# Fitting an antibody to a bacterial cell surface protein

The target is a cell surface protein from Chromobacteriaceae, or possibly one domain of it. The site lies on helices that mix charged and hydrophobic side chains.

Target sequence: MKYTLIALACLVSLPAAAGNATNPDVKKFVDAADLCEHFLGEIGGPGSAKEQKQLVNKANRYCDVAKRQFKKVDAKYKTDKEVQTILDDYRDELED

Starting antibody Fv: VH: EVTLKESGPALVKPTQTLTLTCTFSGFSLDTSDVDVGWIRQPPGKALEWLANILANDMKLYNPSLKNRLTISKDTSKNQVVLTMTNMDPVDTATYYCARLLFTFDDVWGQGTMVTVSS VL: DIQMTQSPSSLSASVGDRVTITCLASEDIYNNLAWYQQKPGKAPKLLIYAADSLESGVPSRFSGSGSGTDYTLTISSLQPEDFATYYCQQYDYPYLTFGGGTKVEIK

Predicted complex (target, then binder):
């Protein structure tokens, strides 16, 4: 598992996604990105080995979804300044 | 051993609000990082996902029902609560709660039948 | 939303038959697919997760395969206790969806 703590520093500053919250594509992305950030932050904390394995599995799942949604939203809304501002807060971790 | 038990009214009148409670045994909502979800099944029909709540209190709703659903947890009672507004006869179903891990050890309650009629 | 199209909706089979059930996702779900078995009056029981991983305690006659949008549940030699309804379920995205179900009946 190479899915580790590297993204943690950038995720600490992620803004609340208030802009295009009614846009279904943006909402899907923000939900996945927020879940990715949450479960990444829980890895290495207290809990059993089984609980940590489940946290890693959840983080991998949501962060993979977030990366795929980032790519879709970035391409689809390339000229939308409000959407691009939202994406820019995640670009270092999620753009691949 | 982890078990889940649904509780709530068996009969609800149209337009009323349904409140369902899922009580956990053998597992603590306060100290565990799991998804807890609600799923329903109309008689003779397919399963339909309703909502999930995570340990960090993030809430996810079926988009087709999001304006009618509220999910919350009460960790002091080891319970998850689902509220569904404006009930209609088409909402007649068995309602399940489940601890969903999507890797192994998924656990479902036995379900509770809710009938919506005058 | 990701739509799951499950086929067939029902089938009749004899003990010992090979049974195949398919699910088509409306977009790639990256093997984030579960198969459930449900007997009348009971909650669903997880059989397979991650498209092809067998849950503990599930008999080896059950197997899952597929990738991308196309997924298959196979029962290699149907047993009397396997007469049930089977559901696929995607969990690639937090907004979960189930297939319409496949009822497997005794011939």
């Amino acid at each position: 598992m190479k899915y580790t703590l590297i993204a943690l520093a950038c995720l600490v500053s992620l803004p609340a996604a208030a802009g295009n919250a009614t846009n279904p594509d943006v909402k899907k992305f923000v939900d996945a990105a927020d879940l990715c950030e949450h479960f990444l932050g829980e890895i290495g904390g207290p809990g059993s080995a089984k609980e940590q394995k489940q946290l890693v599995n959840k983080a991998n799942r949501y962060c993979d979804v977030a990366k795929r949604q980032f790519k879709k939203v970035d391409a689809k809304y390339k000229t939308d300044k409000e959407v691009q501002t939202i994406l820019d807060d995640y670009r270092d971790e999620l753009e691949d | 051993e982890v078990t889940l038990k649904e509780s709530g009214p068996a009969l609800v009148k149209p337009t009323q609000t349904l409140t369902l409670t899922c009580t956990f045994s053998g597992f603590s909502l306060d100290t565990s990082d799991v998804d807890v979800g609600w799923i329903r099944q109309p008689p003779g029909k397919a399963l339909e996902w309703l909502a999930n709540i995570l340990a960090n209190d993030m809430k996810l709703y079926n988009p087709s029902l999001k304006n009618r659903l509220t999910i919350s947890k009460d960790t002091s009672k080891n319970q998850v609560v689902l509220t569904m507004t404006n009930m209609d006869p088409v909402d007649t179903a068995t309602y399940y709660c489940a601890r969903l891990l999507f890797t192994f050890d998924d656990v479902w309650g036995q379900g509770t039948m809710v009938t919506v009629s005058s | 939303d990701i739509q799951m199209t499950q086929s067939p909706s029902s089938l009749s089979a004899s003990v010992g038959d090979r049974v195949t059930i398919t699910c088509l996702a409306s977009e790639d779900i990256y093997n984030n697919l579960a198969w459930y078995q449900q007997k009348p009056g009971k909650a669903p029981k997880l059989l397979i997760y991650a498209a092809d991983s067998l849950e503990s305690g599930v008999p080896s006659r059950f197997s899952g395969s597929g990738s991308g949008t196309d997924y298959t549940l196979t029962i290699s030699s149907l047993q009397p206790e396997d007469f049930a309804t089977y559901y696929c379920q995607q969990y690639d995205y937090p907004y979960l969806t189930f297939g319409g179900g496949t009822k497997v009946e005794i011939k």

All structures and binding outcomes here are computer predictions, not measurements. Antibody residues are marked HC (heavy chain) or LC (light chain) and numbered sequentially along each chain; unmarked residues are the target's. Each variant is built from the best design so far, the template.

## Variant 1

HC asparagine 56 goes to aspartate, HC leucine 101 to tyrosine, LC asparagine 32 to aspartate and LC tyrosine 93 to proline. Beforehand, HC Asn56 hydrogen-bonds to His38, HC Leu101 touches Gln54, LC Tyr93 touches Lys28, and LC Asn32 has no steady partner.

It would seem that these edits leave predicted affinity higher, and this becomes the template. The pose shifts: LC Asp32 forms a salt bridge with Arg61, while LC Pro93 nestles against Arg61, Tyr62 and Val65, with a backbone hydrogen bond to Gln69. HC Asp56 keeps His38, and HC Tyr101 grazes Gln54. The new light-chain contacts may help, but credit cannot be divided here.

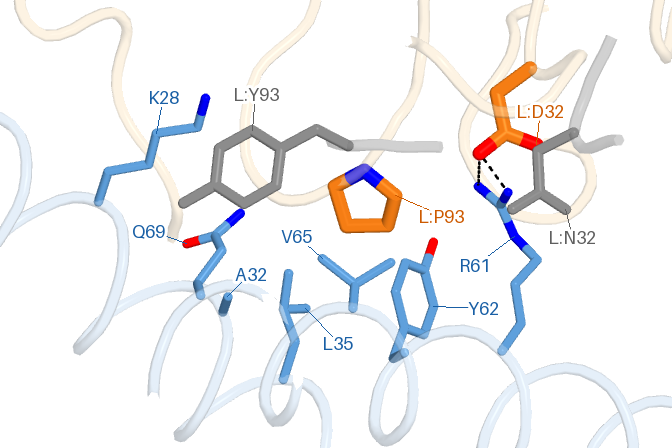
LC tyrosine 93 to proline and asparagine 32 to aspartate near Lys28, Arg61 and Tyr62, with old side chains gray, new ones orange and target residues blue. In every panel, a dashed line is a polar contact in that particular model; only those that persist from model to model count as bonds in the text.

## Variant 2

HC methionine 58, which lies against Asp34, Leu35 and His38, goes to leucine. Where this edit is made, modelled affinity climbs, so it stays.

HC Leu58 still touches Asp34 and Leu35. Elsewhere, HC Thr103 gains a hydrogen bond to Tyr62 and HC Asp56 escapes the like charge of Glu42, though HC Asp35 loses a salt bridge with Lys58. The less flexible leucine may seat the loop better.

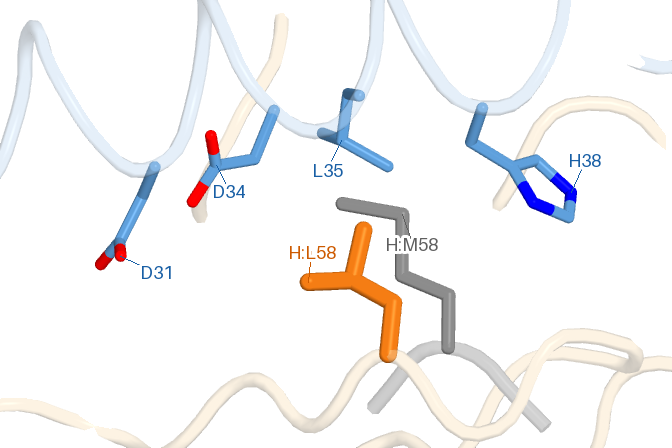
HC methionine 58 to leucine, beside Asp34, Leu35 and His38.

## Variant 3

HC leucine 58, on Asp34 and Leu35, goes to valine. LC proline 94, against Lys28, Asp31 and Ala32, goes to arginine. Versus the template, this variant is predicted to be much the weaker binder.

No reliable pose emerges, so its contacts are unknown. Arginine may be too bulky for the proline's place, or valine too short.

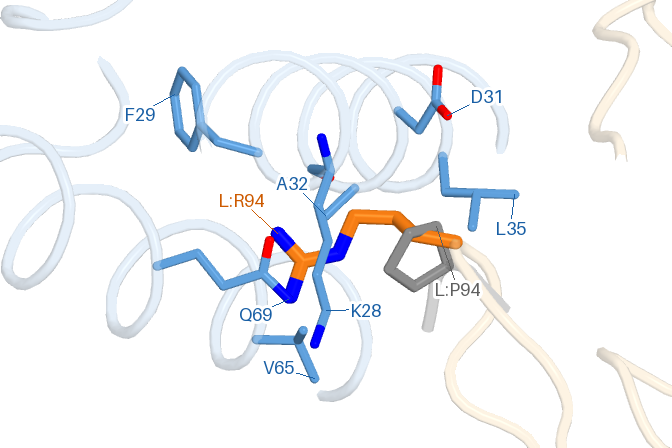
LC proline 94 to arginine, laid onto the template's pose near Lys28, Asp31 and Ala32.

## Variant 4

HC alanine 55, which just brushes His38, goes to asparagine. HC threonine 103, hydrogen-bonded to Tyr62, goes to methionine. In this variant, predicted recognition of the target is better, and both edits carry forward.

HC Asn55 hydrogen-bonds to Glu42, HC Met103 spreads across Leu35, Phe39 and Tyr62, and LC Asp32 adds a salt bridge with Lys58. Both the polar bonds and the fuller hydrophobic cover could contribute.

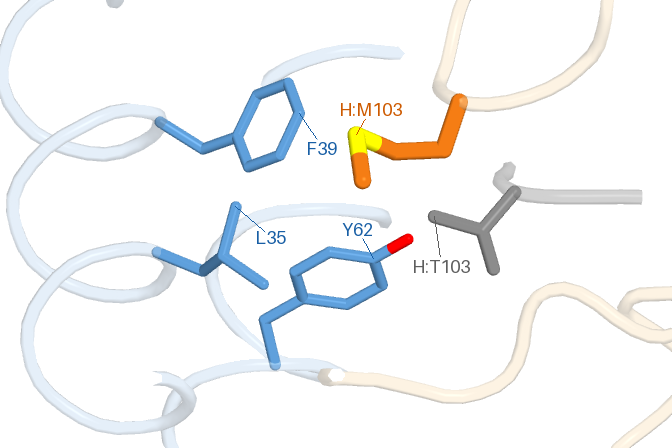
HC threonine 103 to methionine, with Leu35, Phe39 and Tyr62.

## Variant 5

LC tyrosine 30 goes to phenylalanine and LC aspartate 92 to leucine. The tyrosine leans on Arg61, and the aspartate pairs with its charge. Our model suggests that these edits do not appreciably affect recognition, so the template stands.

LC Phe30 still leans on Arg61, while LC Leu92 touches Arg61 and Val65. Nonpolar contact apparently offsets the lost salt bridge.

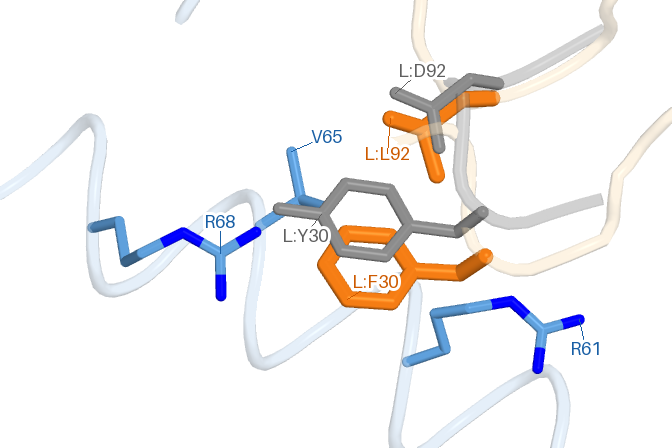
LC tyrosine 30 to phenylalanine and aspartate 92 to leucine, near Arg61 and Val65.

## Variant 6

HC phenylalanine 102, on Gln54, Leu55 and Lys58, goes to leucine, and HC methionine 103, on Leu35, Phe39 and Tyr62, to valine. Beside Arg61, LC tyrosine 30 goes to glutamine and LC aspartate 92 to tryptophan. It would seem that this leaves computed affinity about where it was, and none of it is kept.

HC Leu102 retains its neighbors, but HC Val103 reaches only Phe39 and LC Gln30 hardly meets Arg61. LC Trp92, covering Arg61 and Val65, may compensate.

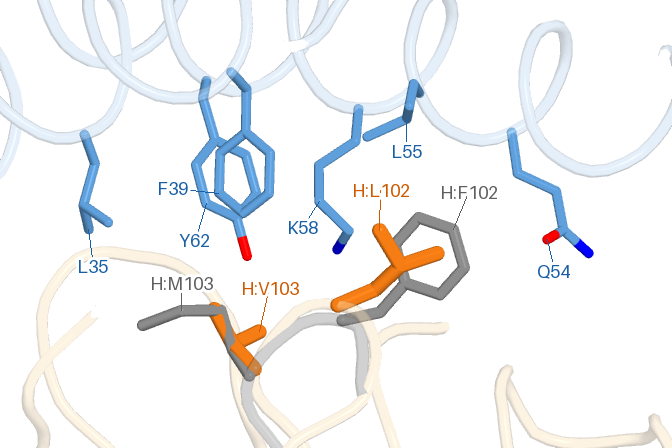
HC phenylalanine 102 to leucine and methionine 103 to valine, near Phe39, Leu55 and Lys58.

## Variant 7

HC tyrosine 101, now hydrogen-bonded to Gln54, goes to histidine. HC aspartate 105, without a steady target contact, goes to phenylalanine. Where these edits are made, predicted affinity climbs, and both join the template.

Neither new residue holds onto the target, so the contacts do not explain the gain.

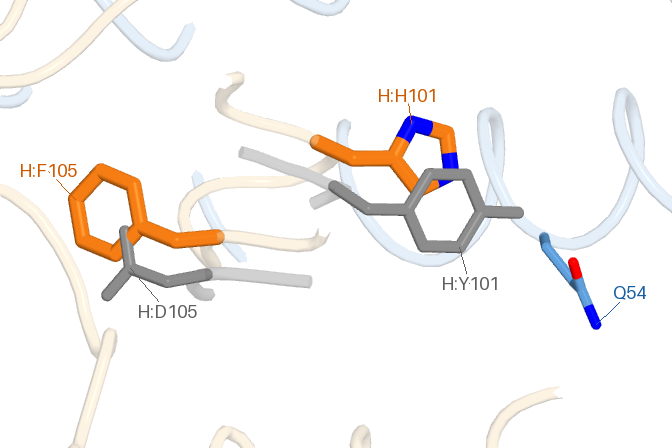
HC tyrosine 101 to histidine and aspartate 105 to phenylalanine, with Gln54.

## Variant 8

LC tyrosine 30, on Arg61, goes to phenylalanine, and LC proline 94, on Lys28, Asp31 and Ala32, to alanine. Versus the template, this variant is expected to bind far more weakly.

LC Phe30 keeps Arg61, but LC Ala94 touches only Asp31. Since variant 5 tolerates the phenylalanine, the likelier cause is losing proline's snug, rigid ring.

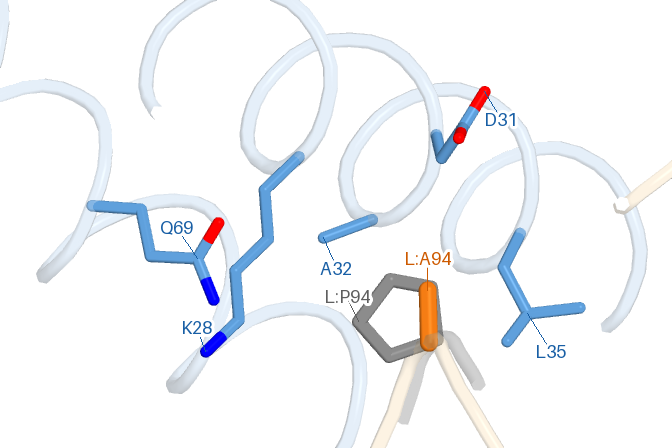
LC proline 94 to alanine, beside Lys28, Asp31 and Ala32.

## Variant 9

LC isoleucine 29, which skims Arg61, goes to methionine, and LC aspartate 92, salt-bridged to Arg61, to leucine. In this variant, modelled recognition is intact but no better, and the template stays.

LC Met29 finds no lasting partner, LC Leu92 meets Val65, and HC Phe102 gains a backbone hydrogen bond to Lys58. Again, this salt bridge looks replaceable.

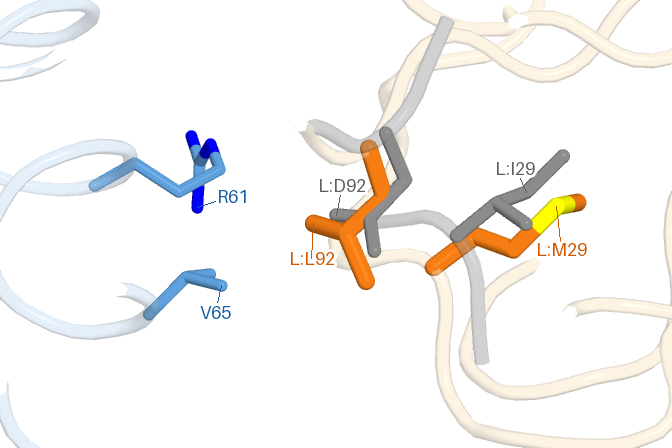
LC aspartate 92 to leucine and isoleucine 29 to methionine, near Arg61 and Val65.

## Variant 10

HC leucine 58, now on Asp34, Leu35 and His38, goes to arginine, and HC methionine 103, on Leu35, Phe39 and Tyr62, to threonine. LC proline 93, on Tyr62 and Val65, goes to tyrosine, and LC serine 53, off the interface, to asparagine. Our model suggests that this set greatly hinders recognition.

HC Arg58 forms salt bridges with Asp34 and Glu37, HC Thr103 hydrogen-bonds to Tyr62, LC Tyr93 turns to Lys28, and LC Asn53 stays clear. HC Leu60 loses Asp31. The new charge pairs apparently cannot repay the packing given up at Leu35, Phe39 and Val65.

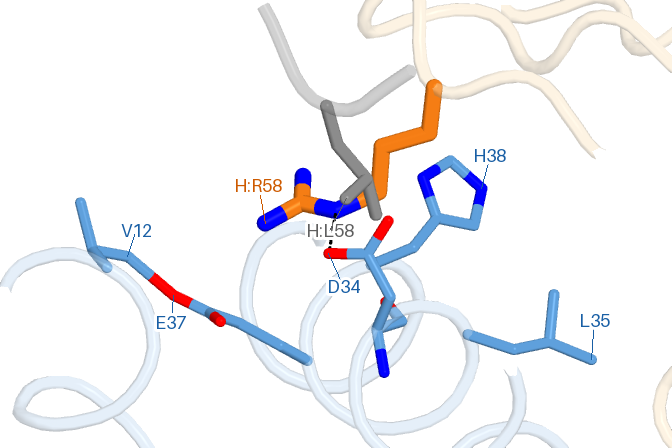
HC leucine 58 to arginine, with Asp34, Leu35, Glu37 and His38.

## Variant 11

HC asparagine 55, bonded to Glu42, returns to alanine, and HC leucine 58, on Asp34, Leu35 and His38, to methionine. It would seem that these reversions leave predicted affinity far lower.

HC Met58 keeps the same neighbors, but HC Ala55 lets go of Glu42. LC Asp32 loses Lys58, LC Tyr91 loses its backbone hydrogen bond to Tyr62, and LC Tyr30 trades Arg61 for Arg68. The two heavy-chain positions may help seat the whole Fv.

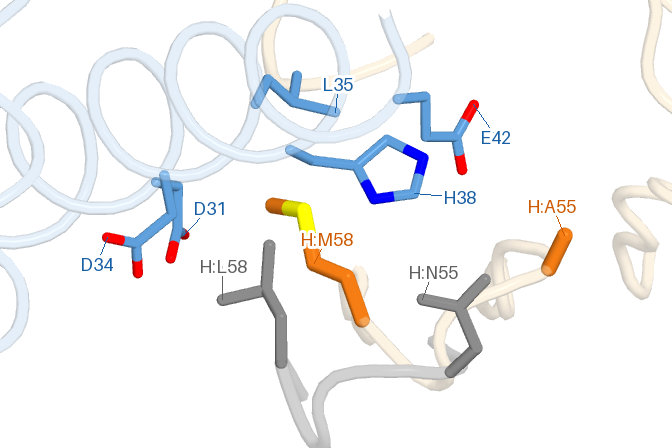
HC leucine 58 to methionine and asparagine 55 to alanine, near Leu35, His38 and Glu42.

## Variant 12

HC aspartate 33, with no steady partner, goes to leucine, and LC aspartate 92, paired with Arg61, to phenylalanine. Where these edits are made, computed affinity climbs, giving a new template.

LC Phe92 rests on Val65, while HC Leu33 stays off the target. HC Phe102 moves from Leu55 onto Phe39 and Tyr62, and LC Asp32 loses Lys58. Aromatic packing may explain the gain, though earlier variants with hydrophobic residues at LC 92 only break even.

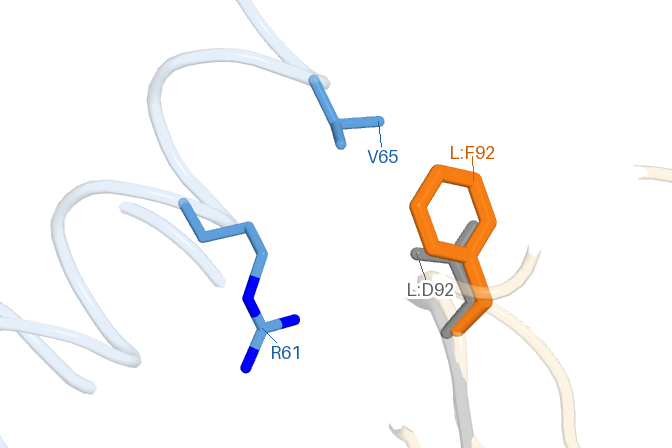
LC aspartate 92 to phenylalanine, beside Arg61 and Val65.

## Variant 13

HC asparagine 55, bonded to Glu42, goes to alanine, and HC methionine 103, on Leu35, Phe39 and Tyr62, to threonine. Versus the template, this is predicted to be a far weaker binder.

HC Ala55 has no steady partner, HC Thr103 only hydrogen-bonds to Tyr62, and HC Phe102 slips off that ring. This mirrors variant 4 and suggests that the pair matters, without separating its members.

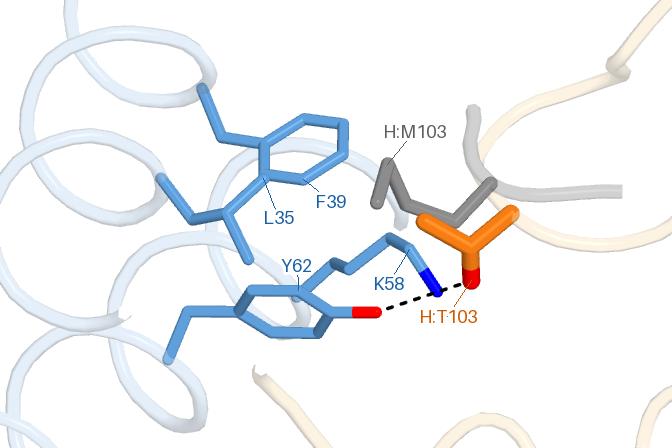
HC methionine 103 to threonine, with Leu35, Phe39 and Tyr62.

## Variant 14

HC aspartate 56, which touches and hydrogen-bonds to His38, goes to asparagine. In this variant, predicted recognition is poorer.

HC Asn56 makes the same contacts, while HC Phe102 shifts from Tyr62 to Leu55. A negative charge may suit the histidine better than a neutral amide does.

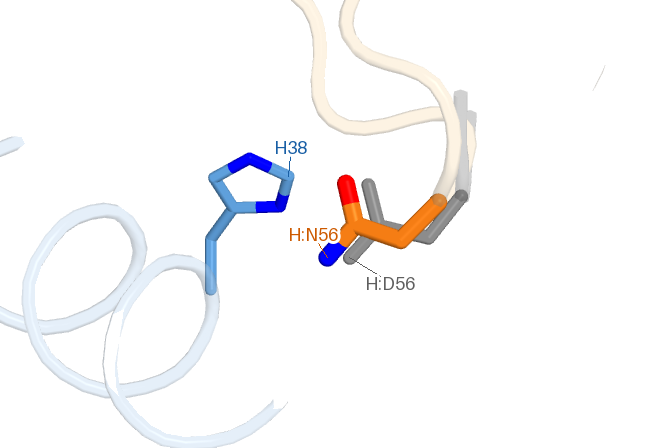
HC aspartate 56 to asparagine, beside His38.

## Variant 15

HC aspartate 56, on His38, goes to serine, and HC leucine 58, on Asp34, Leu35 and His38, to alanine. Our model suggests that these edits hinder recognition.

HC Ser56 preserves the hydrogen bond, but HC Ala58 scarcely reaches Asp34. Lost charge, lost packing or both could be responsible.

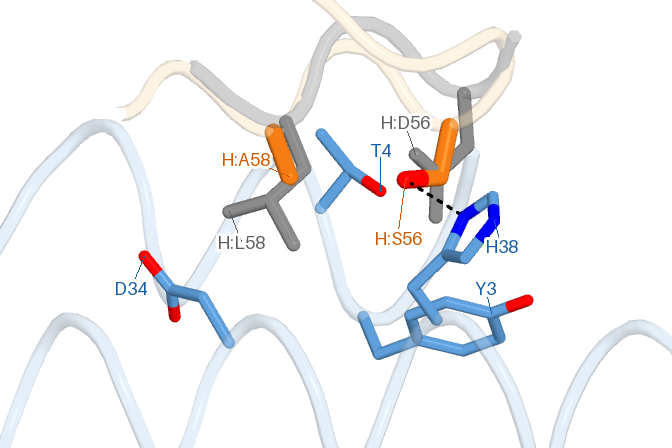
HC leucine 58 to alanine and aspartate 56 to serine near Asp34 and His38, with the template laid onto the new pose.

## What this target wants

The best design is variant 12, predicted to bind far better than the start. It also carries the edits of variants 1, 2, 4 and 7, with histidine superseding tyrosine at HC 101.

Final sequence: VH: EVTLKESGPALVKPTQTLTLTCTFSGFSLDTSLVDVGWIRQPPGKALEWLANILNDDLKLYNPSLKNRLTISKDTSKNQVVLTMTNMDPVDTATYYCARLHFMFFDVWGQGTMVTVSS VL: DIQMTQSPSSLSASVGDRVTITCLASEDIYNDLAWYQQKPGKAPKLLIYAADSLESGVPSRFSGSGSGTDYTLTISSLQPEDFATYYCQQYFPPYLTFGGGTKVEIK

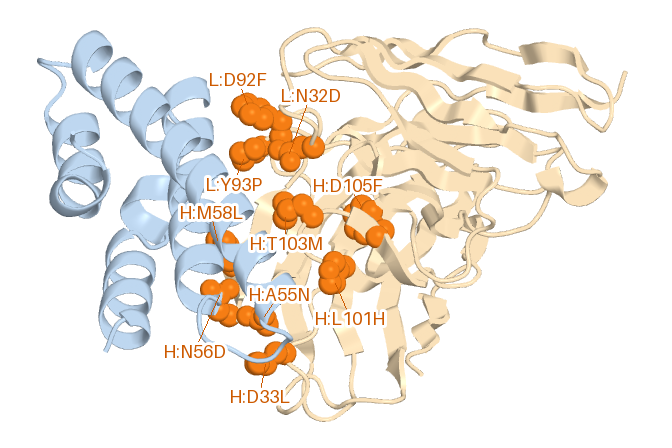
The final complex, with the target pale blue, the binder pale orange and side chains that differ from the start as orange spheres.

The predictions favor hydrophobic cover over Leu35, Phe39, Tyr62 and Val65, supplied by HC Leu58, HC Leu60, HC Phe102, HC Met103, LC Phe92 and LC Pro93. Around it they favor matched polar partners: HC Asn55 for Glu42, negatively charged HC Asp56 for His38, LC Asp32 for Arg61 and LC Tyr95 for Asp31. LC Pro94 fits its compact ring against Lys28, Asp31 and Ala32. Only HC Leu58 and HC Asp56 are supported by single edits; the rest is inferred from combinations and contacts.

LC 30 and LC 92 appear tolerant of change. The predictions argue against replacing LC Pro94, neutralizing HC Asp56, shrinking HC Asn55 or HC Leu58, and trading hydrophobic packing at HC 58 and HC 103 for polar bonds.